Target, a thioredoxin family protein from Agrobacterium (possibly one domain of it): MEGRRFAAWQSRFAIVDIAAEWCPFCKVIDDKILADPVIKKFLQKIALIKVDVTAMDASNLALLQHLKADGPPTVFVIDTATGHEVYGTRSVGNFDVPHLAGRLRALAA

Starting nanobody (VHH): QVQLQESGGGLVQAGGSLRLSCAASGNTLSTYSVGWYRQAPGKEREFVAGILVIRYTTYADSVKGRFTISRDNAKNTVYLQMNSLKPEDTAVYYCAVGRYVSRWRLEDLDYWGQGTQVTVSS

This is the structural model for those sequences.
Amino acid sequence: MEGRRFAAWQSRFAIVDIAAEWCPFCKVIDDKILADPVIKKFLQKIALIKVDVTAMDASNLALLQHLKADGPPTVFVIDTATGHEVYGTRSVGNFDVPHLAGRLRALAA
Amino acid sequence: QVQLQESGGGLVQAGGSLRLSCAASGNTLSTYSVGWYRQAPGKEREFVAGILVIRYTTYADSVKGRFTISRDNAKNTVYLQMNSLKPEDTAVYYCAVGRYVSRWRLEDLDYWGQGTQVTVSS
């Protein structure tokens, strides 16, 4: 009977990716970092949520202020049961696969 | 694949309250942003309220202070508490979900419910 609850447990964490079309490193994140085999393995169990702030309108700015984010690129992990950011998982600006993988690996520990 | 079912609509006097529910099946809502939209006869479907996975909420100006959106991921359900209802709130209310929603545009939503009628009499 554990199978009826597997989806909720598999979706316990989600990666939030704050991005914009004008953000050069955001393309590196999409095309290289998130596409890396090590990261893709985590994405089998951790959902990816994109927050598009390309417009930088009042709504985008209010959301960024709420998240205490200066802008893209910003990536962090949330606990989907509470909606709260998981401490120590925020990556701002340029980062690479080992950096992100380390953060995701710590969730499994 | 998420199937959404709204409930809680009905007829209510102006000044009254209703609580709408949006129950999901087929997958968990825990990784989806959820929005409520409404469509009155002869009008375009419009955004009412939304709640992101991070629990950040957004409201249309016409409902701020009167409506409250909330989510209960354990029950796989999202609610819209509607207080101080006005005849202008009369519409079919829809819930919808998406993962790439920052501005609550109709095209950003992946799955839609069937709708529930809310009628507010004067």
């Amino acid at each position: 009977m554990e199978g009826r609850r597997f989806a909720a447990w598999q979706s316990r964490f989600a990666i939030v990716d704050i991005a914009a079309e004008w953000c050069p490193f955001c393309k590196v994140i999409d095309d290289k970092i998130l596409a890396d085999p090590v990261i893709k393995k985590f994405l089998q169990k951790i959902a990816l949520i994109k927050v598009d702030v390309t417009a930088m309108d009042a709504s985008n700015l209010a959301l960024l202020q709420h998240l205490k984010a200066d802008g893209p690129p910003t990536v962090f992990v949330i606990d989907t049961a509470t909606g709260h950011e998981v401490y120590g998982t925020r990556s701002v600006g340029n980062f690479d696969v080992p950096h992100l993988a380390g953060r995701l690996r710590a969730l499994a520990a | 694949q998420v199937q959404l079912q709204e409930s809680g609509g009905g007829l209510v006097q102006a000044g009254g309250s209703l609580r709408l529910s949006c129950a999901a099946s087929g997958n968990t809502l825990s990784t989806y942003s959820v929005g409520w939209y409404r469509q009155a006869p002869g009008k375009e479907r419009e955004f009412v309220a939304g709640i992101l996975v991070i629990r950040y909420t957004t409201y249309a100006d016409s409902v701020k202070g009167r409506f409250t959106i909330s989510r209960d991921n354990a029950k796989n359900t999202v609610y819209l508490q509607m207080n101080s209802l006005k005849p202008e709130d009369t519409a079919v209310y829809y819930c919808a979900v998406g993962r790439y929603v920052s501005r609550w545009r109709l095209e950003d939503l992946d799955y839609w419910g069937q709708g529930t009628q809310v009628t507010v009499s004067s």

The site spanned the target's strand residues Ala47 to Asp52, a helical face bearing Leu63, His66 and Leu67, and the stretch from Ile78 to Gly83. At the start, the binder's CDR1 touched target Ala47, CDR2 covered the helix and Ile78 region, and CDR3 reached Lys50, Asp52 and Asp57. Numbering is sequential along each chain, with no antibody scheme. All structures and effects came from comparing computed models of the interface, and none was measured.

## Round 1: I54T

Binder Ile54, in CDR2, packed against target Leu67 and Ile78. Threonine was predicted to be strongly beneficial, and I54T became the running best. Thr54 kept the Ile78 contact and both packed against and hydrogen-bonded to target His66. Binder Ser30 and Arg99 also gained contacts, while Leu52 loosened. A small side chain with a methyl and a hydroxyl probably suited this partly polar spot.

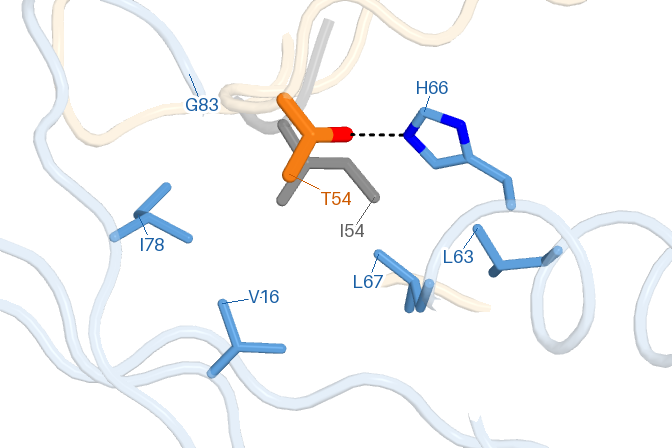
I54T, with the old side chain gray, the new one orange and target residues, including His66, Leu67 and Ile78, blue. In every panel, a dashed line is a polar contact in that particular model; some don't hold up in repeat predictions, and the text doesn't count them.

## Round 2: T54R

Arginine replaced binder Thr54, which contacted target His66 and Ile78. The predicted effect was strongly deleterious. The model could not place the binder with confidence, perhaps because a long, charged side chain did not fit where threonine had.

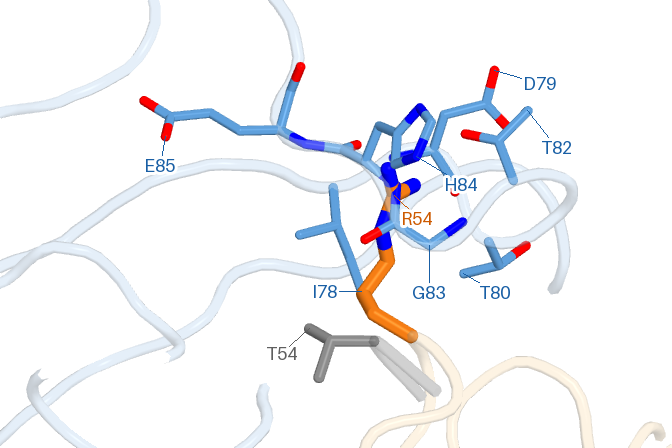
T54R laid onto the earlier design's pose, near target Ile78, Asp79 and Glu85.

## Round 3: L109M

Binder Leu109, in CDR3, had no persistent contact with the target. L109M was predicted to be beneficial and was carried forward. Methionine made no lasting contact either, so the interface did not explain the gain.

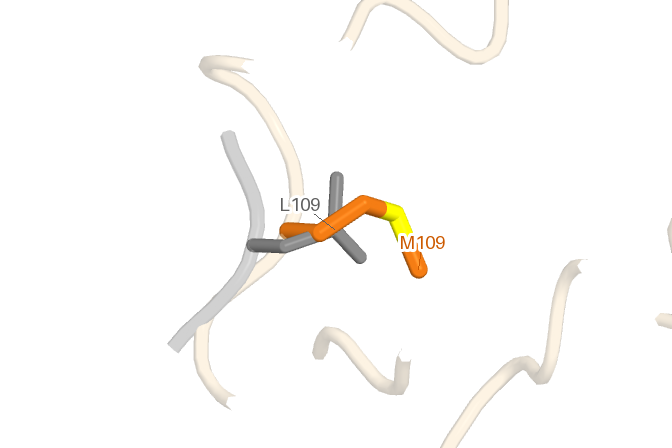
L109M, with no target residue close enough to draw.

## Round 4: S102D

Binder Ser102, in CDR3, hydrogen-bonded to the backbone of target Asp52. Aspartate here was predicted to be strongly deleterious. It put a negative charge beside that of Asp52, and the salt bridge from binder Arg103 to target Asp57 disappeared. Repulsion probably unsettled the loop.

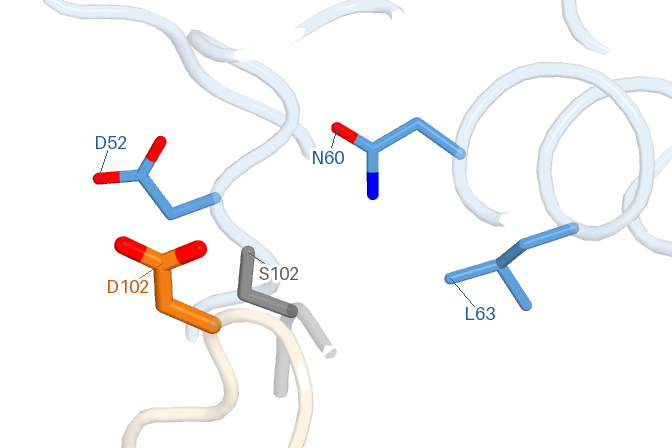
S102D beside target Asp52, Asn60 and Leu63.

## Round 5: R99Q

Binder Arg99, in CDR3, lay against target Ala47 and Ile49 and formed a backbone hydrogen bond with Lys50. Changing it to glutamine was predicted to be highly deleterious. No reliable pose emerged, suggesting that arginine's reach or charge helped to seat the loop.

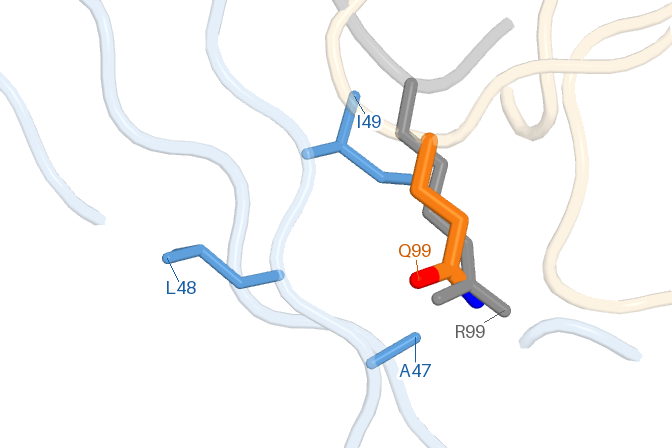
R99Q near target Ala47, Leu48 and Ile49.

## Round 6: T31V

In CDR1, binder Thr31 rested against target Ser11 and Ala47. Valine, though similar in shape, was predicted to be strongly deleterious. It touched only Ser11, and binder Val101 lost its backbone bond to target Lys50. The threonine hydroxyl may have mattered, although no hydrogen bond from it to the target was seen.

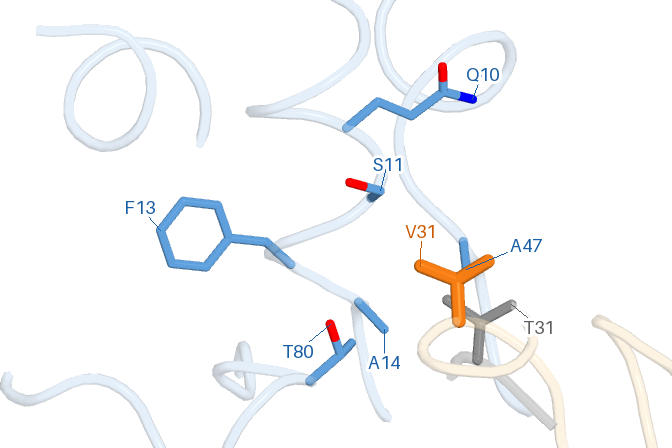
T31V near target Ser11, Ala14 and Ala47.

## Round 7: L52Y

Binder Leu52, in CDR2, only grazed target Leu63. L52Y was predicted to be strongly deleterious. Tyrosine did pack against Leu63, and binder Ser102 gained contact with target Asp52, so the contacts left the setback unexplained.

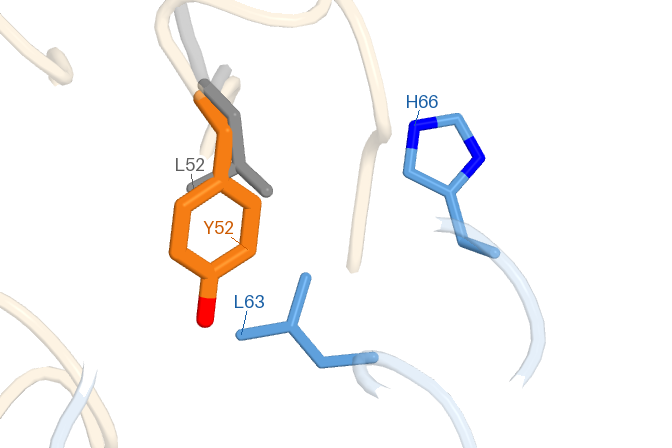
L52Y beside target Leu63 and His66.

## Round 8: T31Q

Glutamine took the place of binder Thr31, which touched target Ser11 and Ala47. The mutation was predicted to be highly deleterious. The binder's placement became uncertain, so polarity alone seemed unable to stand in for threonine's compact shape.

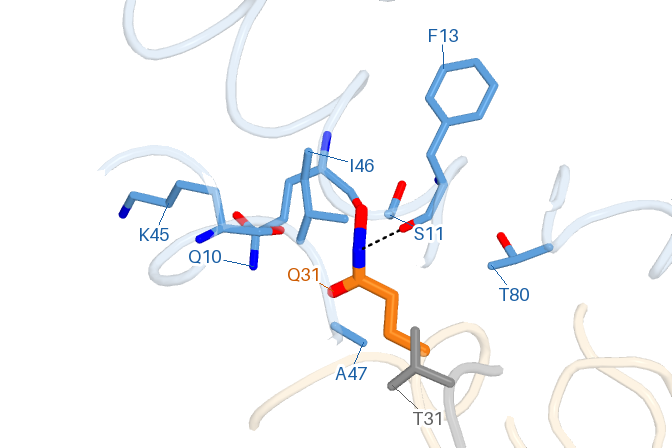
T31Q near target Gln10, Ser11 and Ala47.

## Round 9: L106P

Binder Leu106, in CDR3, had no stable hold on the target. Proline was predicted to be beneficial, making I54T/L106P/L109M the running best. Pro106 also lacked steady contacts, but binder Ser102 gained packing on target Asp52 and a backbone bond to Ser59. Binder Val53 reached target Thr80, while Val101 lost contact with target Val51. Proline restricts the backbone and may have held CDR3 in a favorable shape.

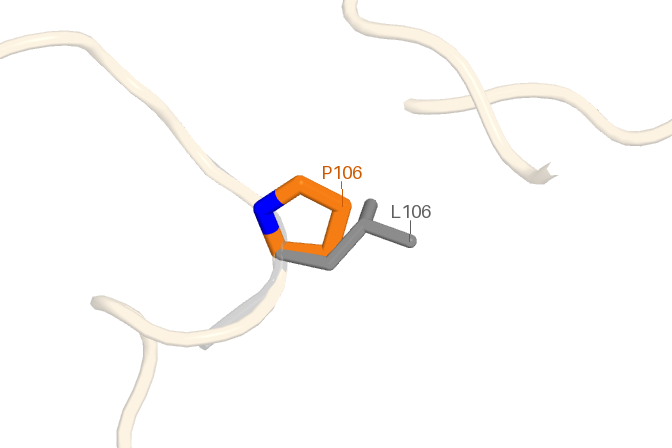
L106P, with no target residue near enough to be shown.

## Round 10: R99L

Leucine was substituted for binder Arg99, which packed along target Ala47 and Ile49. This was predicted to be strongly deleterious. The backbone bond to target Lys50 survived, but both packing contacts went, as did binder Ser102's backbone bonds to target Ser59 and Asn60. Like glutamine, leucine may have been too short or lacked a needed charge.

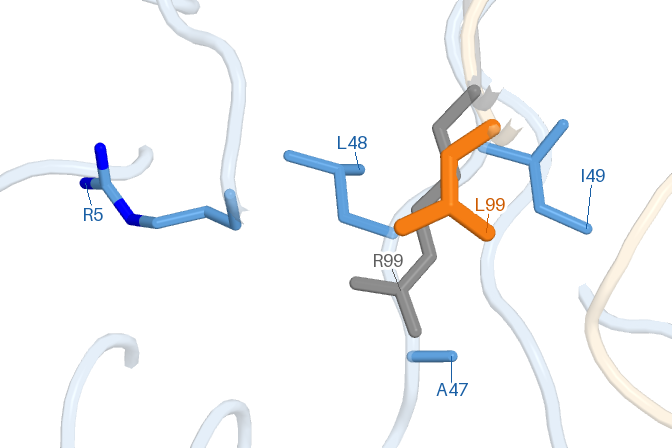
R99L near target Arg5, Ala47 and Ile49.

## Round 11: T31L

Binder Thr31, set against target Ser11 and Ala47, was changed to leucine. The prediction was strongly deleterious. The model found no dependable arrangement for the complex, plausibly because leucine was bulkier and had no hydroxyl.

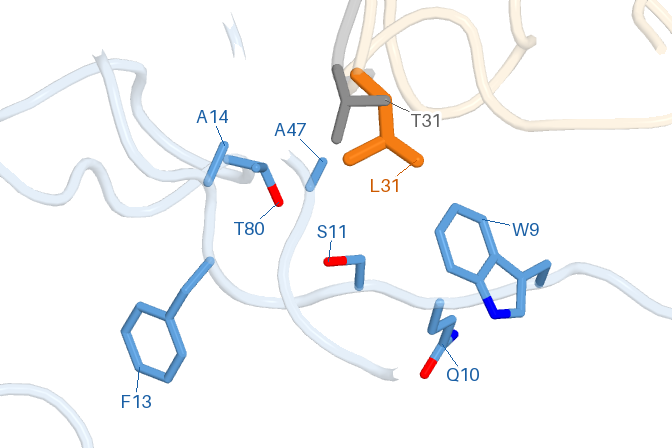
T31L near target Ser11, Phe13 and Ala47.

## Round 12: T28I

Binder Thr28, in CDR1, packed against target Ser11. Isoleucine was predicted to be neutral, and the running best stood. Ile28 made no steady contact, and binder Val53 and Arg55 lost their contacts with target Thr80. These interactions apparently contributed little.

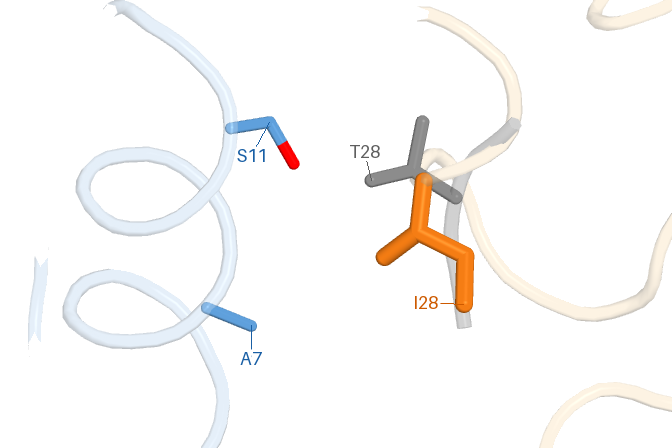
T28I near target Ala7 and Ser11.

## Round 13: T28S

T28S removed a methyl group from binder Thr28, the neighbor of target Ser11. It was predicted to be neutral and was not kept. Serine just brushed Ser11, again suggesting a peripheral, tolerant position.

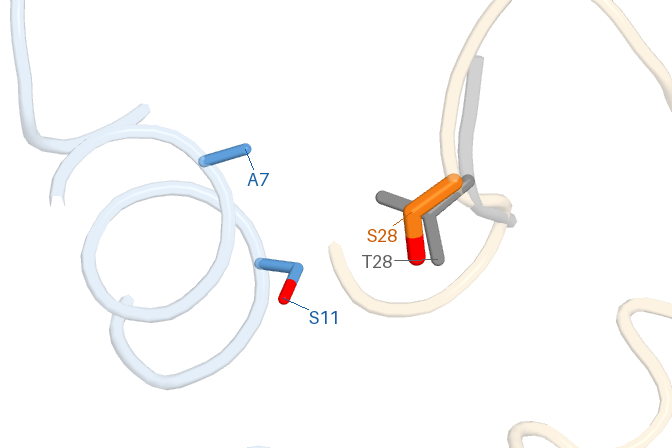
T28S beside target Ala7 and Ser11.

## Round 14: R99M

Methionine replaced binder Arg99 and its contacts with target Ala47 and Ile49 were put to the test. The change was predicted to be highly deleterious. No trustworthy pose was obtained. A flexible, unbranched chain did not suffice, which pointed to arginine's full length or its guanidinium group.

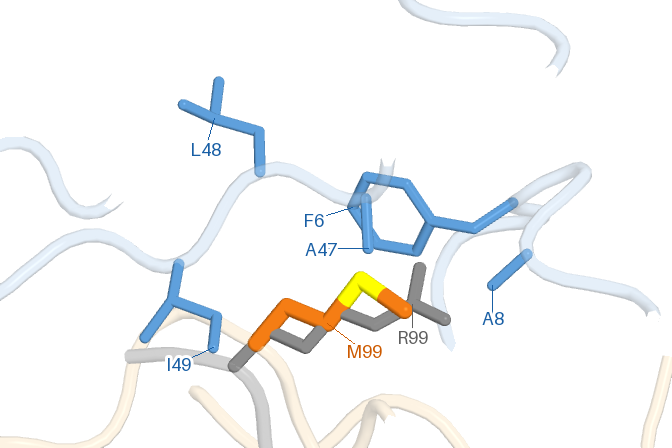
R99M near target Phe6, Ala47 and Ile49.

## Round 15: T31N

Asparagine was tried in place of binder Thr31, next to target Ser11 and Ala47. It was predicted to be strongly deleterious. The modelled pose was again unreliable. Taken with valine, glutamine and leucine, this suggested that the position needed both threonine's shape and its hydroxyl.

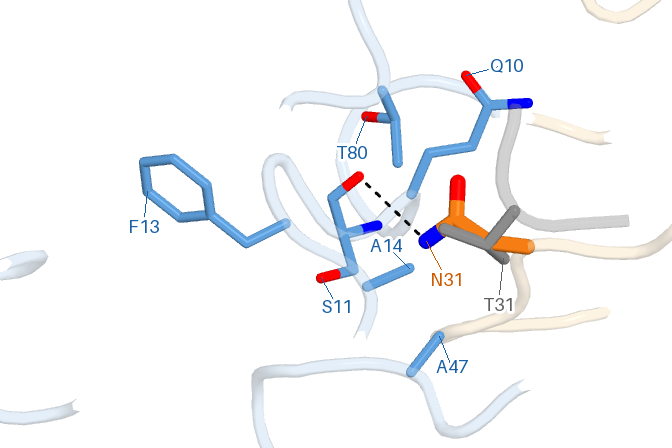
T31N near target Ser11, Ala14 and Ala47.

## Round 16: V101I

Binder Val101, in CDR3, paired its backbone with target Lys50 and Asp52 and packed against Leu63. V101I was predicted to be neutral and was left out. Isoleucine preserved all these contacts, probably because it shares valine's branched, hydrophobic character and preference for strands.

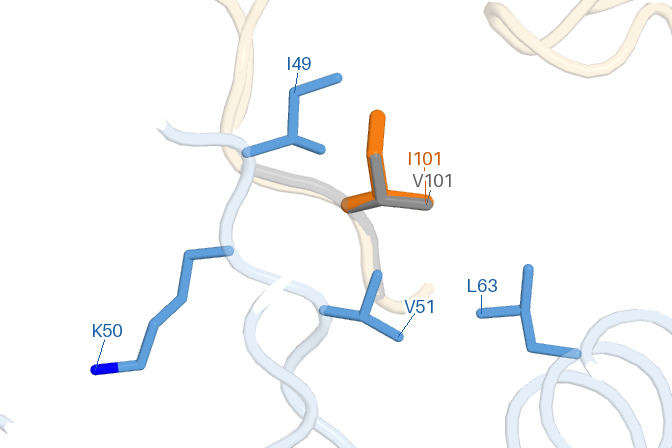
V101I among target Ile49, Lys50, Val51 and Leu63.

## Round 17: V101E

Glutamate replaced binder Val101, which joined target Lys50, Asp52 and Leu63. A strongly deleterious effect was predicted. Glu101 touched target Ile49 and kept the Lys50 bond, but lost Asp52 and Leu63, while binder Ser102 lost its bonds to target Ser59 and Asn60. A charge in this hydrophobic patch probably displaced the loop.

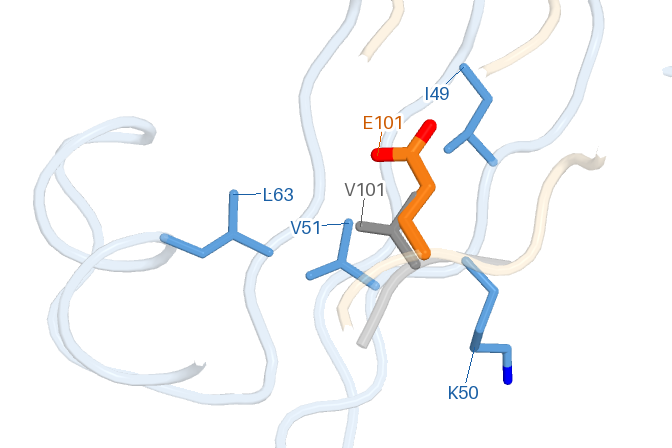
V101E among target Ile49, Lys50, Val51 and Leu63.

## Round 18: Y100L

Binder Tyr100, in CDR3, packed against target Lys50 and Asp52 and hydrogen-bonded to the latter. Leucine was predicted to be neutral, so tyrosine stayed. Leu100 retained only the Lys50 contact. Binder Val101 gained packing on target Val51, and Ser102 lost a backbone bond to target Asn60. The ring and its hydroxyl seemed dispensable.

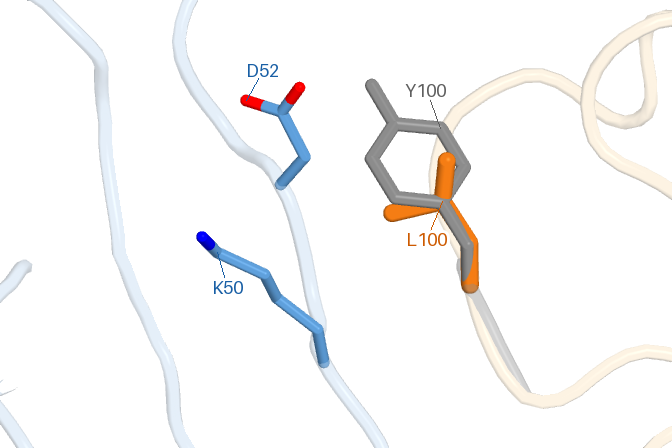
Y100L beside target Lys50 and Asp52.

## The overall best design

The best design carried I54T/L106P/L109M. It was predicted to be far better than the start, with a confidently modelled interface.

Its sequence: QVQLQESGGGLVQAGGSLRLSCAASGNTLSTYSVGWYRQAPGKEREFVAGILVTRYTTYADSVKGRFTISRDNAKNTVYLQMNSLKPEDTAVYYCAVGRYVSRWRPEDMDYWGQGTQVTVSS

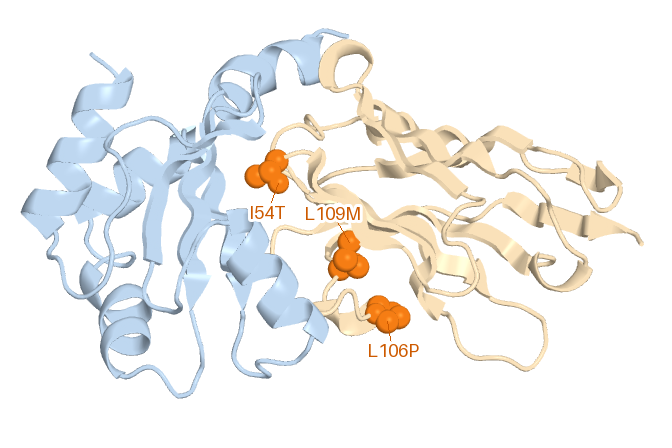
The final complex, with the target pale blue, the binder pale orange and the side chains that differ from the start as orange spheres.

## What the target wants from a binder

The predictions favored a CDR3 that paired its backbone with target Lys50 and Asp52. On the binder, this went with arginine at 99 along target Ala47 and Ile49, and a branched hydrophobic residue, valine or isoleucine, at 101 against target Leu63. Small, uncharged Ser102 bonded to target Asp52, Ser59 and Asn60, and Arg103, which was never varied, formed a salt bridge with target Asp57.

Outside CDR3, the models preferred threonine at binder 54, against target His66 and Ile78, and at binder 31, against target Ser11 and Ala47. Binder Pro106 and Met109 helped without steady target contact, and positions 28 and 100 tolerated the changes tried.

The predictions argued against acidic side chains at binder 101 and 102, arginine at 54, tyrosine at 52, and every tested replacement of Thr31 or Arg99.